Designing a minibinder for ribosomal protein bS6

The binder covers a stretch of beta strands and an adjoining loop on small ribosomal subunit protein bS6 from Clostridioides difficile, a surface that mixes nonpolar and charged side chains.

Target sequence: MRNYELVYVVKPNSDEEVREAILNKVKEVVATDGEIVKVDTWGTKKLAYPIAKFTEGFYVLVNFKSAVDVPKEIDRNLKINENVIRHMIVVA

Starting binder, a helical protein of 93 residues: GPPKSAEEALANLHRIADILKNMPLTRAEVRGLRKIVEEHRAFYFRFAGRDPAAISEEERAMILKLQDALQTVAMLLPLAETRAIERERAANQ

Folding the sequences together gives this model.
Amino acid sequence: MRNYELVYVVKPNSDEEVREAILNKVKEVVATDGEIVKVDTWGTKKLAYPIAKFTEGFYVLVNFKSAVDVPKEIDRNLKINENVIRHMIVVA
Amino acid sequence: GPPKSAEEALANLHRIADILKNMPLTRAEVRGLRKIVEEHRAFYFRFAGRDPAAISEEERAMILKLQDALQTVAMLLPLAETRAIERERAANQ
């Protein structure tokens, strides 16, 4: 079990249901072989430069611990989500 | 200080990303790095904001690398800040 930190950025025009679905999917994947430590919703922040004409994004931090394959599965799920502009997973 | 070239800016941003990701930083150190990142973002806008006709293909490739590096440090800065705050609180308990 290792500690990880996930930051992901959601389109600023996404509604609450979209945001909840993304977070729930992350929680679901972590639960397969790990546990959530903390979820911190940082809210809307400006991007360093526009992405697909968005100048802002909705930032979420997820601290979790899990087996080493869980971050790979999270990465796969977030890459295909059209509402996720960017994400990054780092070892804590 | 501000970078003197795009290559220096890219190298500096990569080094800053490594520091933010891997080193235990104080809140003051994170603020210092944030200021340096802002200097490099300002350089980027001057570099990328030139006449498109005067920007070579090699420079366009560099613009994309700088964009990616800036976005990476932009995501890492609040993460490093959160880590620093948590470390400070733990030390004060």

All structures and outcomes here come from computational predictions of the interface, not from measurement. Each step makes one or more replacements in the best binder so far, called the reference.

Problem. Gln71 on helix 3 rests against the target's Tyr49 and Arg86. Is the Gln71 to Lys variant predicted to be a stronger binder than the reference, or a weaker one?

Solution. A weaker one, with no reliable placement on the target. A positive charge beside the target's Arg86 is probably unwelcome.

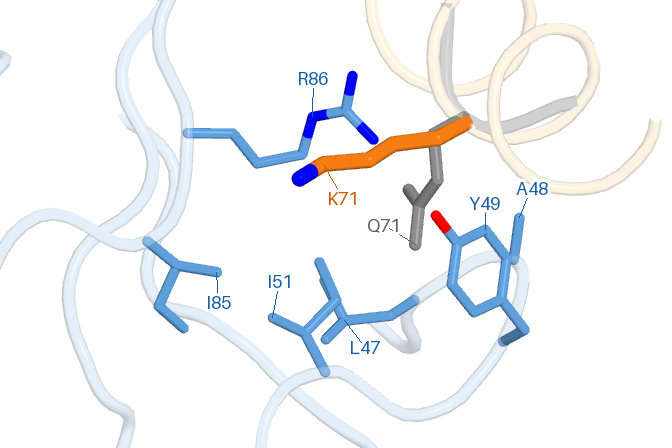
Gln71 to Lys overlaid on the reference pose, with the old side chain gray, the new one orange, and target residues including Tyr49 and Arg86 blue. Dashes in these pictures mark polar contacts in a single prediction; only those that persist from model to model count as bonds in the text.

Problem. Arg41 on helix 2 hydrogen-bonds to the backbone of the target's Ala48. Judge Arg41 to Gln: does predicted binding drop?

Solution. No, it climbs, and this becomes the reference. Glutamine makes the same bond, perhaps at less cost because it is shorter and uncharged.

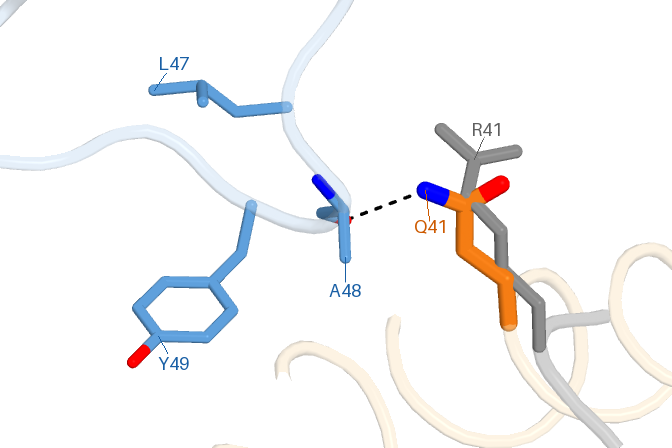
Arg41 to Gln beside the target's Leu47, Ala48 and Tyr49.

Problem. On helix 3, Met75 touches the target's Val7, Arg86, His87 and Met88, and Pro78 its Trp42. Are Met75 to Tyr and Pro78 to Met together a help, a hindrance, or neither?

Solution. A large predicted hindrance, leaving the pose uncertain. A rigid ring may not fit where methionine bends, but this step cannot separate the replacements.

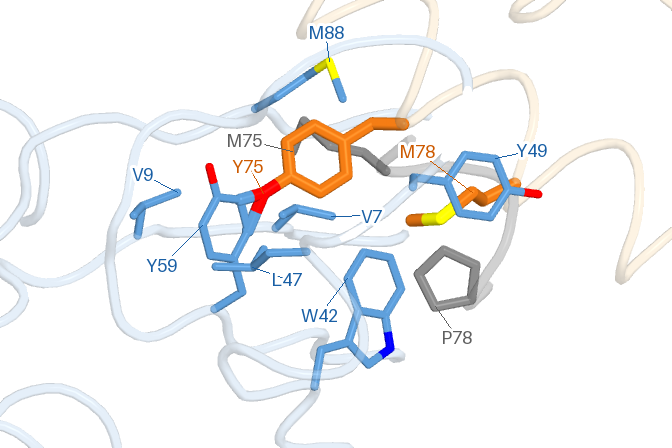
Met75 to Tyr and Pro78 to Met near the target's Val7, Trp42 and Met88.

Problem. Gln41 bonds to the target's Ala48 backbone. On helix 3, Gln67 touches the target's Tyr49, Leu76 its Met88, and Glu86 forms a salt bridge with its Lys38. What's the verdict on Gln41 to Met, Gln67 to Ile, Leu76 to Tyr and Glu86 to Ala?

Solution. Unfavourable, with far weaker predicted binding and no dependable pose. Losing the groups that make a hydrogen bond and a salt bridge could contribute, though no single replacement can be blamed.

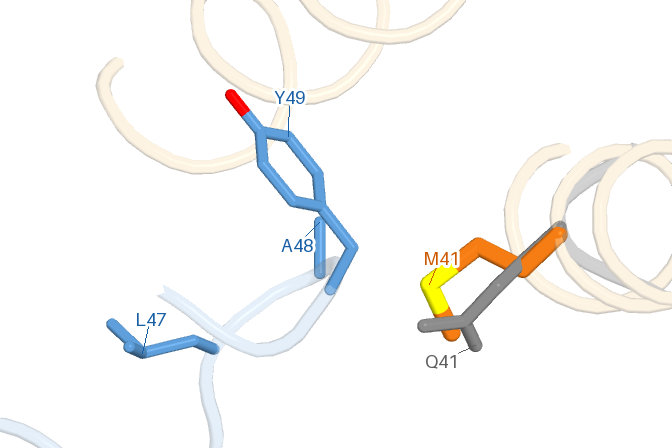
Gln41 to Met overlaid on the reference pose, by the target's Ala48.

Problem. Met23, in a loop, has no lasting target contact, while Ala74 on helix 3 grazes the target's Ala48 and Tyr59. With Met23 to Asn and Ala74 to His, does predicted binding match, exceed, or fall short of the reference's?

Solution. It far exceeds it, and both replacements are kept. His74 settles against the target's Ala48, as Gln71 now does too. Fuller coverage of that loop is a plausible reason, although Asn23 may contribute.

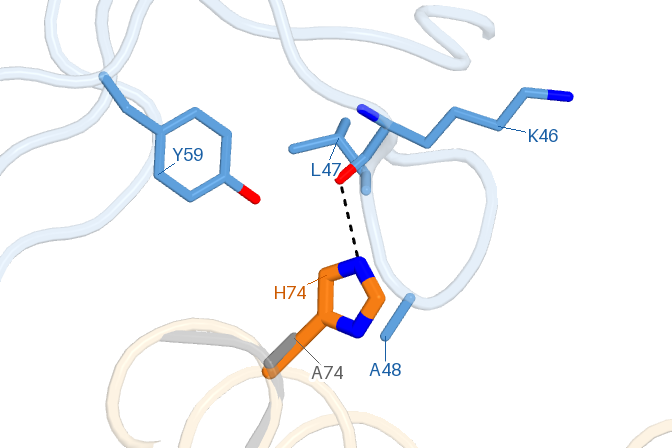
Ala74 to His among the target's Lys46, Leu47, Ala48 and Tyr59.

Problem. Gln71 now hydrogen-bonds to the target's Ala48 backbone and Tyr59, and lies against its Ala48 and Arg86. Is Gln71 to Phe expected to leave the target bound more firmly?

Solution. No, far less firmly, and the binder's position is unclear. Phenylalanine can make neither bond. Since lysine also fared worse, the site seems to favour a neutral amide.

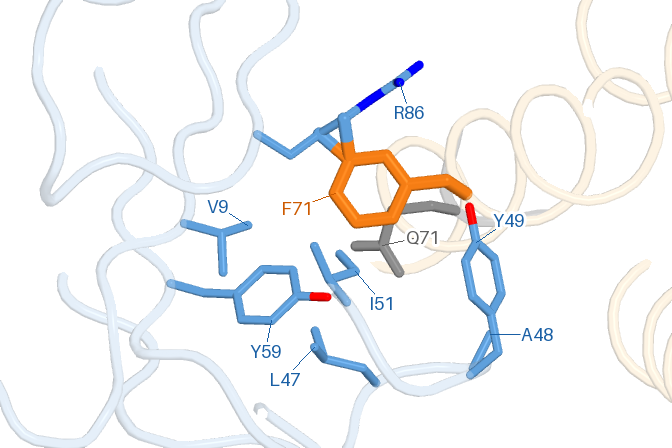
Gln71 to Phe near the target's Ala48, Tyr59 and Arg86.

Problem. Pro78 leans on the target's Trp42. Does Pro78 to Met alone give a stronger or a weaker predicted binder?

Solution. A stronger one, and the new reference. Met78 keeps the target's Trp42 and reaches its Tyr59, though Lys21 on binder helix 1 leaves the target's Val90. A flexible nonpolar chain likely suits these rings. Suspicion for the earlier paired loss now falls on Tyr75, although the reference has since changed.

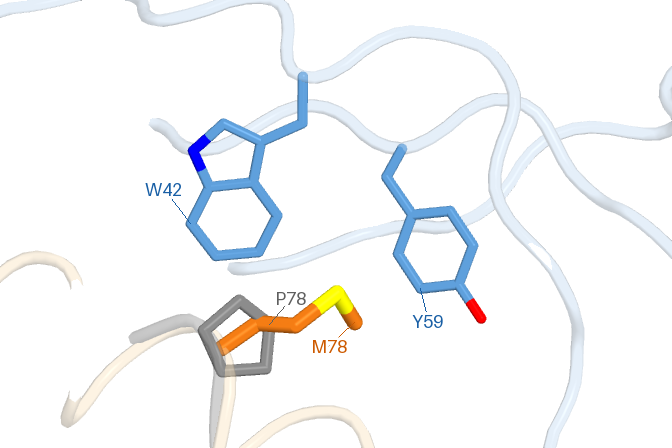
Pro78 to Met with the target's Trp42 and Tyr59.

Problem. Glu39 and His40 on helix 2 make no consistent contact with the target. Does modelled binding drop with Glu39 to Leu and His40 to Asn?

Solution. No, it holds about steady, and the reference stays. Neither new residue engages the target, which may explain why. Met75 gains the target's Tyr59 while losing its Val9 and His87.

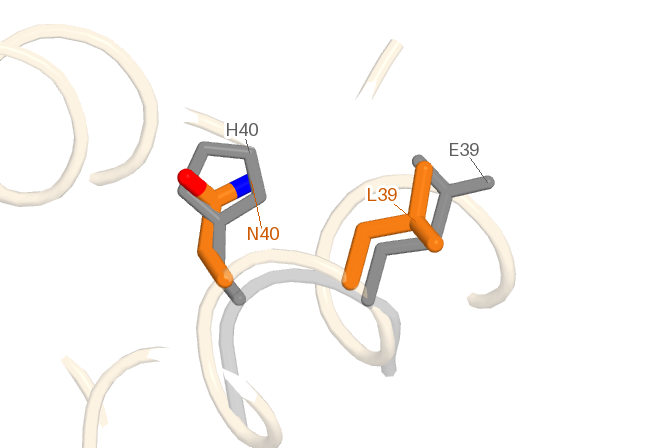
Glu39 to Leu and His40 to Asn, with no target residue close enough to draw.

Problem. Met78 lies against the target's Trp42 and Tyr59. Would you call Met78 to Asp a help, a hindrance, or neither?

Solution. A large hindrance to predicted binding. Asp78 keeps only the target's Trp42, and a short, charged group probably suits this aromatic patch poorly. Despite some new contacts with the target's loop, Gln71 loses hold of Ala48 there, and binder Phe45 parts from the target's Pro50.

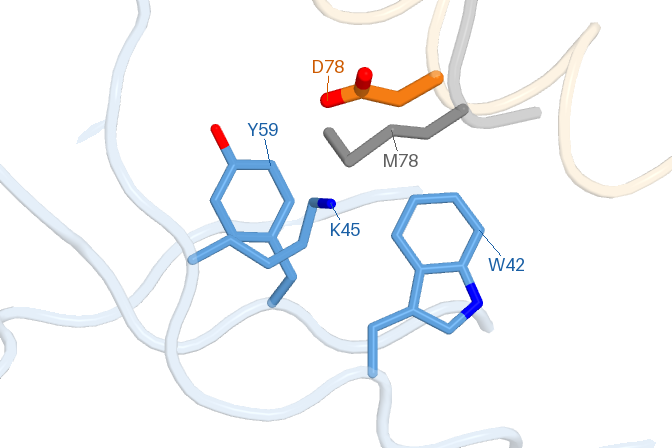
Met78 to Asp beside the target's Trp42, Lys45 and Tyr59.

Problem. His74 hydrogen-bonds to the target's Lys46 backbone and Tyr59, and touches its Leu47 and Ala48. Met75 covers the target's Val7, Val9, His87 and Met88. What's the verdict on His74 to Leu with Met75 to Phe?

Solution. Very unfavourable for predicted binding, with no trustworthy pose. Leucine cannot make histidine's bonds, and a ring at 75 again accompanies a loss. Either or both could be responsible.

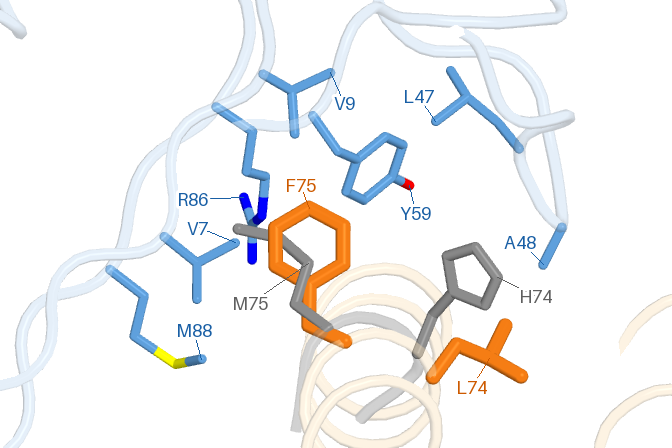
His74 to Leu and Met75 to Phe near the target's Val7, Ala48, Tyr59 and Met88.

Problem. Asp18 on helix 1 has no regular partner on the target. Determine whether Asp18 to Ser retains, exceeds, or falls short of the reference's predicted binding.

Solution. It roughly retains it and is not adopted. Ser18 also stays out of contact, and a new touch between Met78 and the target's Lys45 brings no clear benefit.

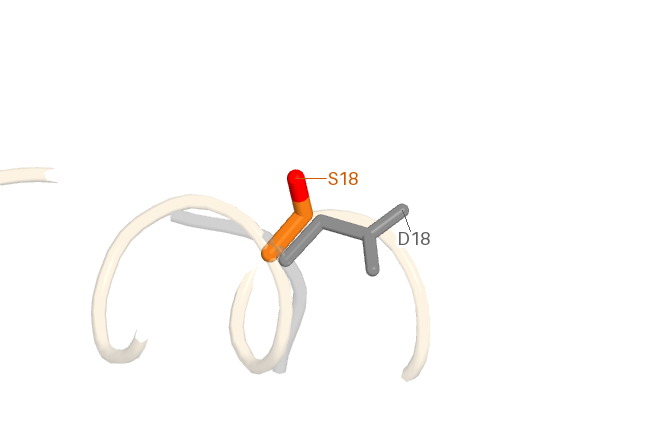
Asp18 to Ser, with no target residue within drawing range.

Problem. Phe45 on helix 2 sits against the target's Tyr49 and Pro50, and Gln71 bonds to its Ala48 and Tyr59. On helix 3, Asp68 skims the target's Tyr49, and Thr82 its Trp42 and Leu61. Do Phe45 to Tyr, Asp68 to Met, Gln71 to Trp and Thr82 to Val leave the target held more firmly?

Solution. No, far less firmly in the prediction, which finds no convincing pose. Losing Gln71 fits the earlier pattern, but the other replacements may share the blame.

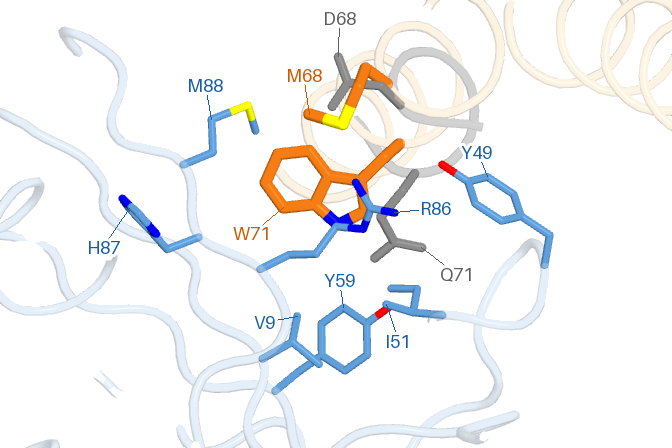
Gln71 to Trp and Asp68 to Met near the target's Tyr49, Tyr59 and Arg86.

Problem. Ile55 lies in a binder loop without stable target contact. Is the Ile55 to Leu variant a stronger binder or a weaker one?

Solution. Neither; it is predicted to bind about equally, so the reference stands. Leu55 finds no partner either, and so mild a swap probably disturbs little.

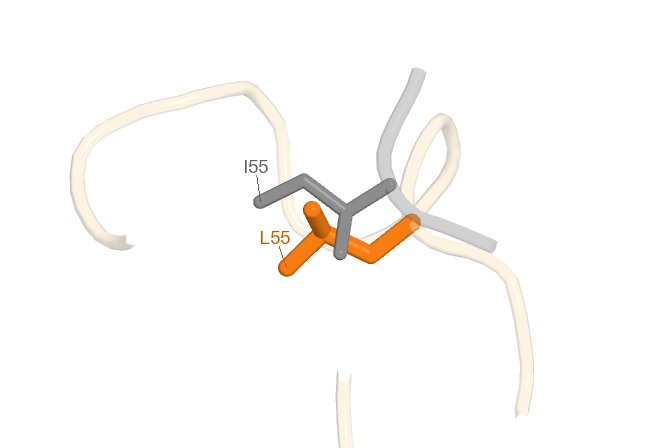
Ile55 to Leu, with no target residue near enough to show.

Problem. Asp68 only brushes the target's Tyr49. Judge Asp68 to Tyr: does computed binding drop?

Solution. No, it holds about level, and Asp68 stays. Tyrosine makes the same faint contact, while Met75 trades the target's Val9 and His87 for its Tyr59. Asp68 began with a salt bridge to the target's Arg86, but its charge now seems dispensable.

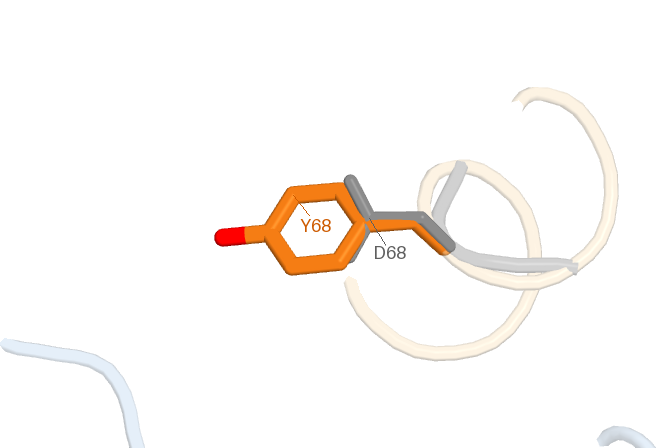
Asp68 to Tyr, with no target residue drawn.

Problem. Ile16 on helix 1, Val37 and His40 on helix 2, and Glu81 on helix 3 all lack persistent target contacts. Are Ile16 to Leu, Val37 to Phe, His40 to Asn and Glu81 to Lys a help, a hindrance, or neither?

Solution. A predicted help, and all four enter the reference. Phe37 just reaches the target's Ala48, and binder Glu86 approaches the like-charged Asp40 of the target. These contacts do not explain the gain.

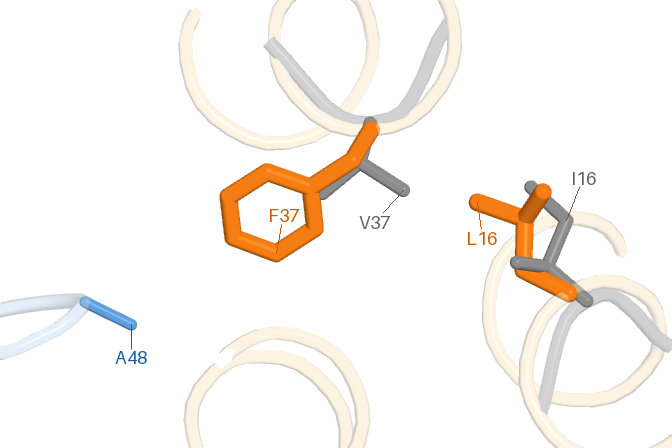
Val37 to Phe and Ile16 to Leu, with the target's Ala48.

Problem. Phe37 grazes the target's Ala48, and Met78 spans its Trp42, Lys45 and Tyr59. What's the verdict on Phe37 to Val with Met78 to Ile?

Solution. Unfavourable, with much weaker predicted binding. Val37 falls out of contact, and Ile78 keeps the rings but misses the target's Lys45. Phe45 and Gln71 also stop nestling against the target's Pro50 and Ala48, respectively. Shorter, branched isoleucine may fit poorly, though its effect is not isolated.

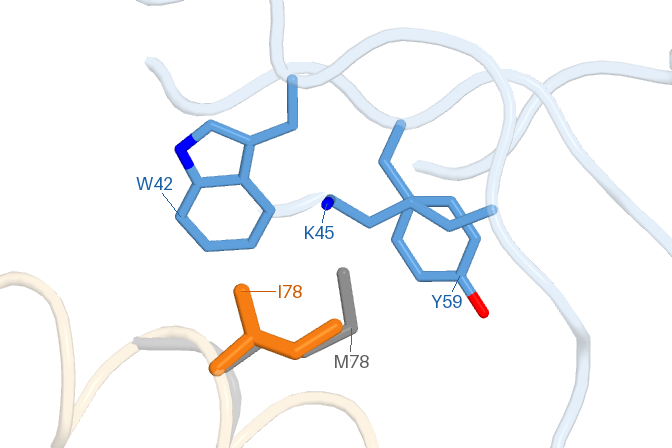
Met78 to Ile beside the target's Trp42, Lys45 and Tyr59.

Problem. Consider again Phe37, lightly touching the target's Ala48. Does Phe37 to Leu retain, exceed, or fall short of the reference's modelled binding?

Solution. It about retains it, and the reference is unchanged. Leu37 loses the touch, Gln71 gains the target's Tyr49, and Glu86 is no longer close to the target's Asp40. The ring at 37 appears unnecessary, which tentatively points to Ile78 in the previous step.

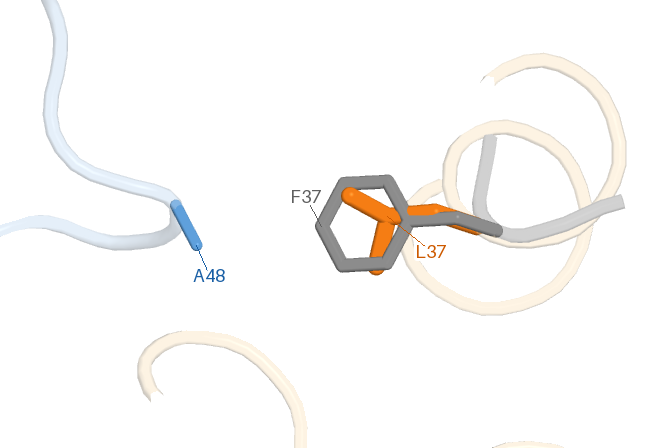
Phe37 to Leu near the target's Ala48.

Problem. On helix 2, Tyr44 skims the target's Tyr49, and Phe45 rests on its Tyr49 and Pro50. On helix 3, Leu76 meets the target's Met88, and Leu79 its Glu5 and Leu61. Are Tyr44 to Glu, Phe45 to Tyr, Leu76 to His and Leu79 to Met expected to tighten the hold?

Solution. No, the predicted hold is far looser, and the pose shifts. His76 keeps the target's Met88 and Met79 touches its Glu5, Val7 and Val90, but neither Glu44 nor Tyr45 stays in contact. Lost packing against the target's loop may be part of the cause.

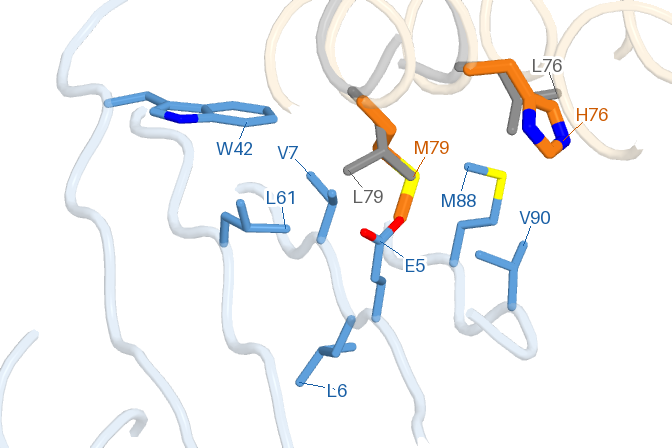
Leu79 to Met and Leu76 to His near the target's Glu5, Val7, Met88 and Val90.

The best design overall carries Leu16, Asn23, Phe37, Asn40, Gln41, His74, Met78 and Lys81. Its interface is confidently modelled, and its predicted binding is far better than the starting design's.

Final sequence: GPPKSAEEALANLHRLADILKNNPLTRAEVRGLRKIFEENQAFYFRFAGRDPAAISEEERAMILKLQDALQTVHMLLMLAKTRAIERERAANQ

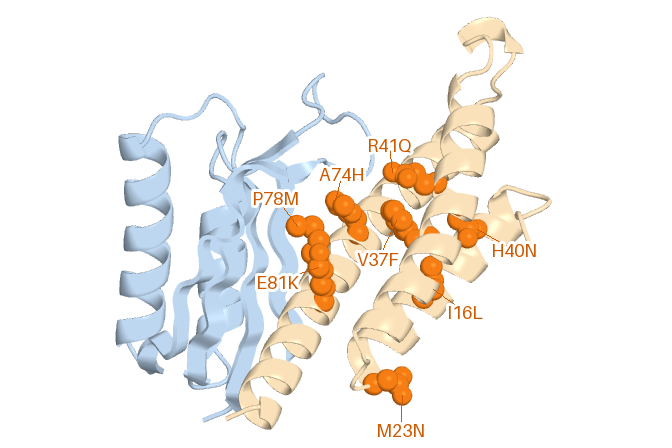
The final complex, with the target pale blue, the binder pale orange, and side chains that differ from the start as orange spheres.

What, then, does this target want? The predictions favour neutral hydrogen-bonding side chains facing the backbone in and beside its loop: binder Gln41 and Gln71 for the target's Ala48, and His74 for its Lys46, with Gln71 also bonding to its Tyr59. Over the strands they favour flexible nonpolar chains, with Met75 on the target's Val7 and Met88, and Met78 on its Trp42 and Tyr59.

Around this centre, the best design keeps packing from binder Phe45, Gln67, Leu76 and Leu79, and salt bridges from Arg83 and Glu86 to the target's Glu5 and Lys38, though none of these is tested alone. The predictions disfavour lysine or phenylalanine at 71 and aspartate at 78. Less certainly, because they come only in combinations, they also argue against tryptophan at 71, leucine at 74, aromatic rings at 75 and isoleucine at 78.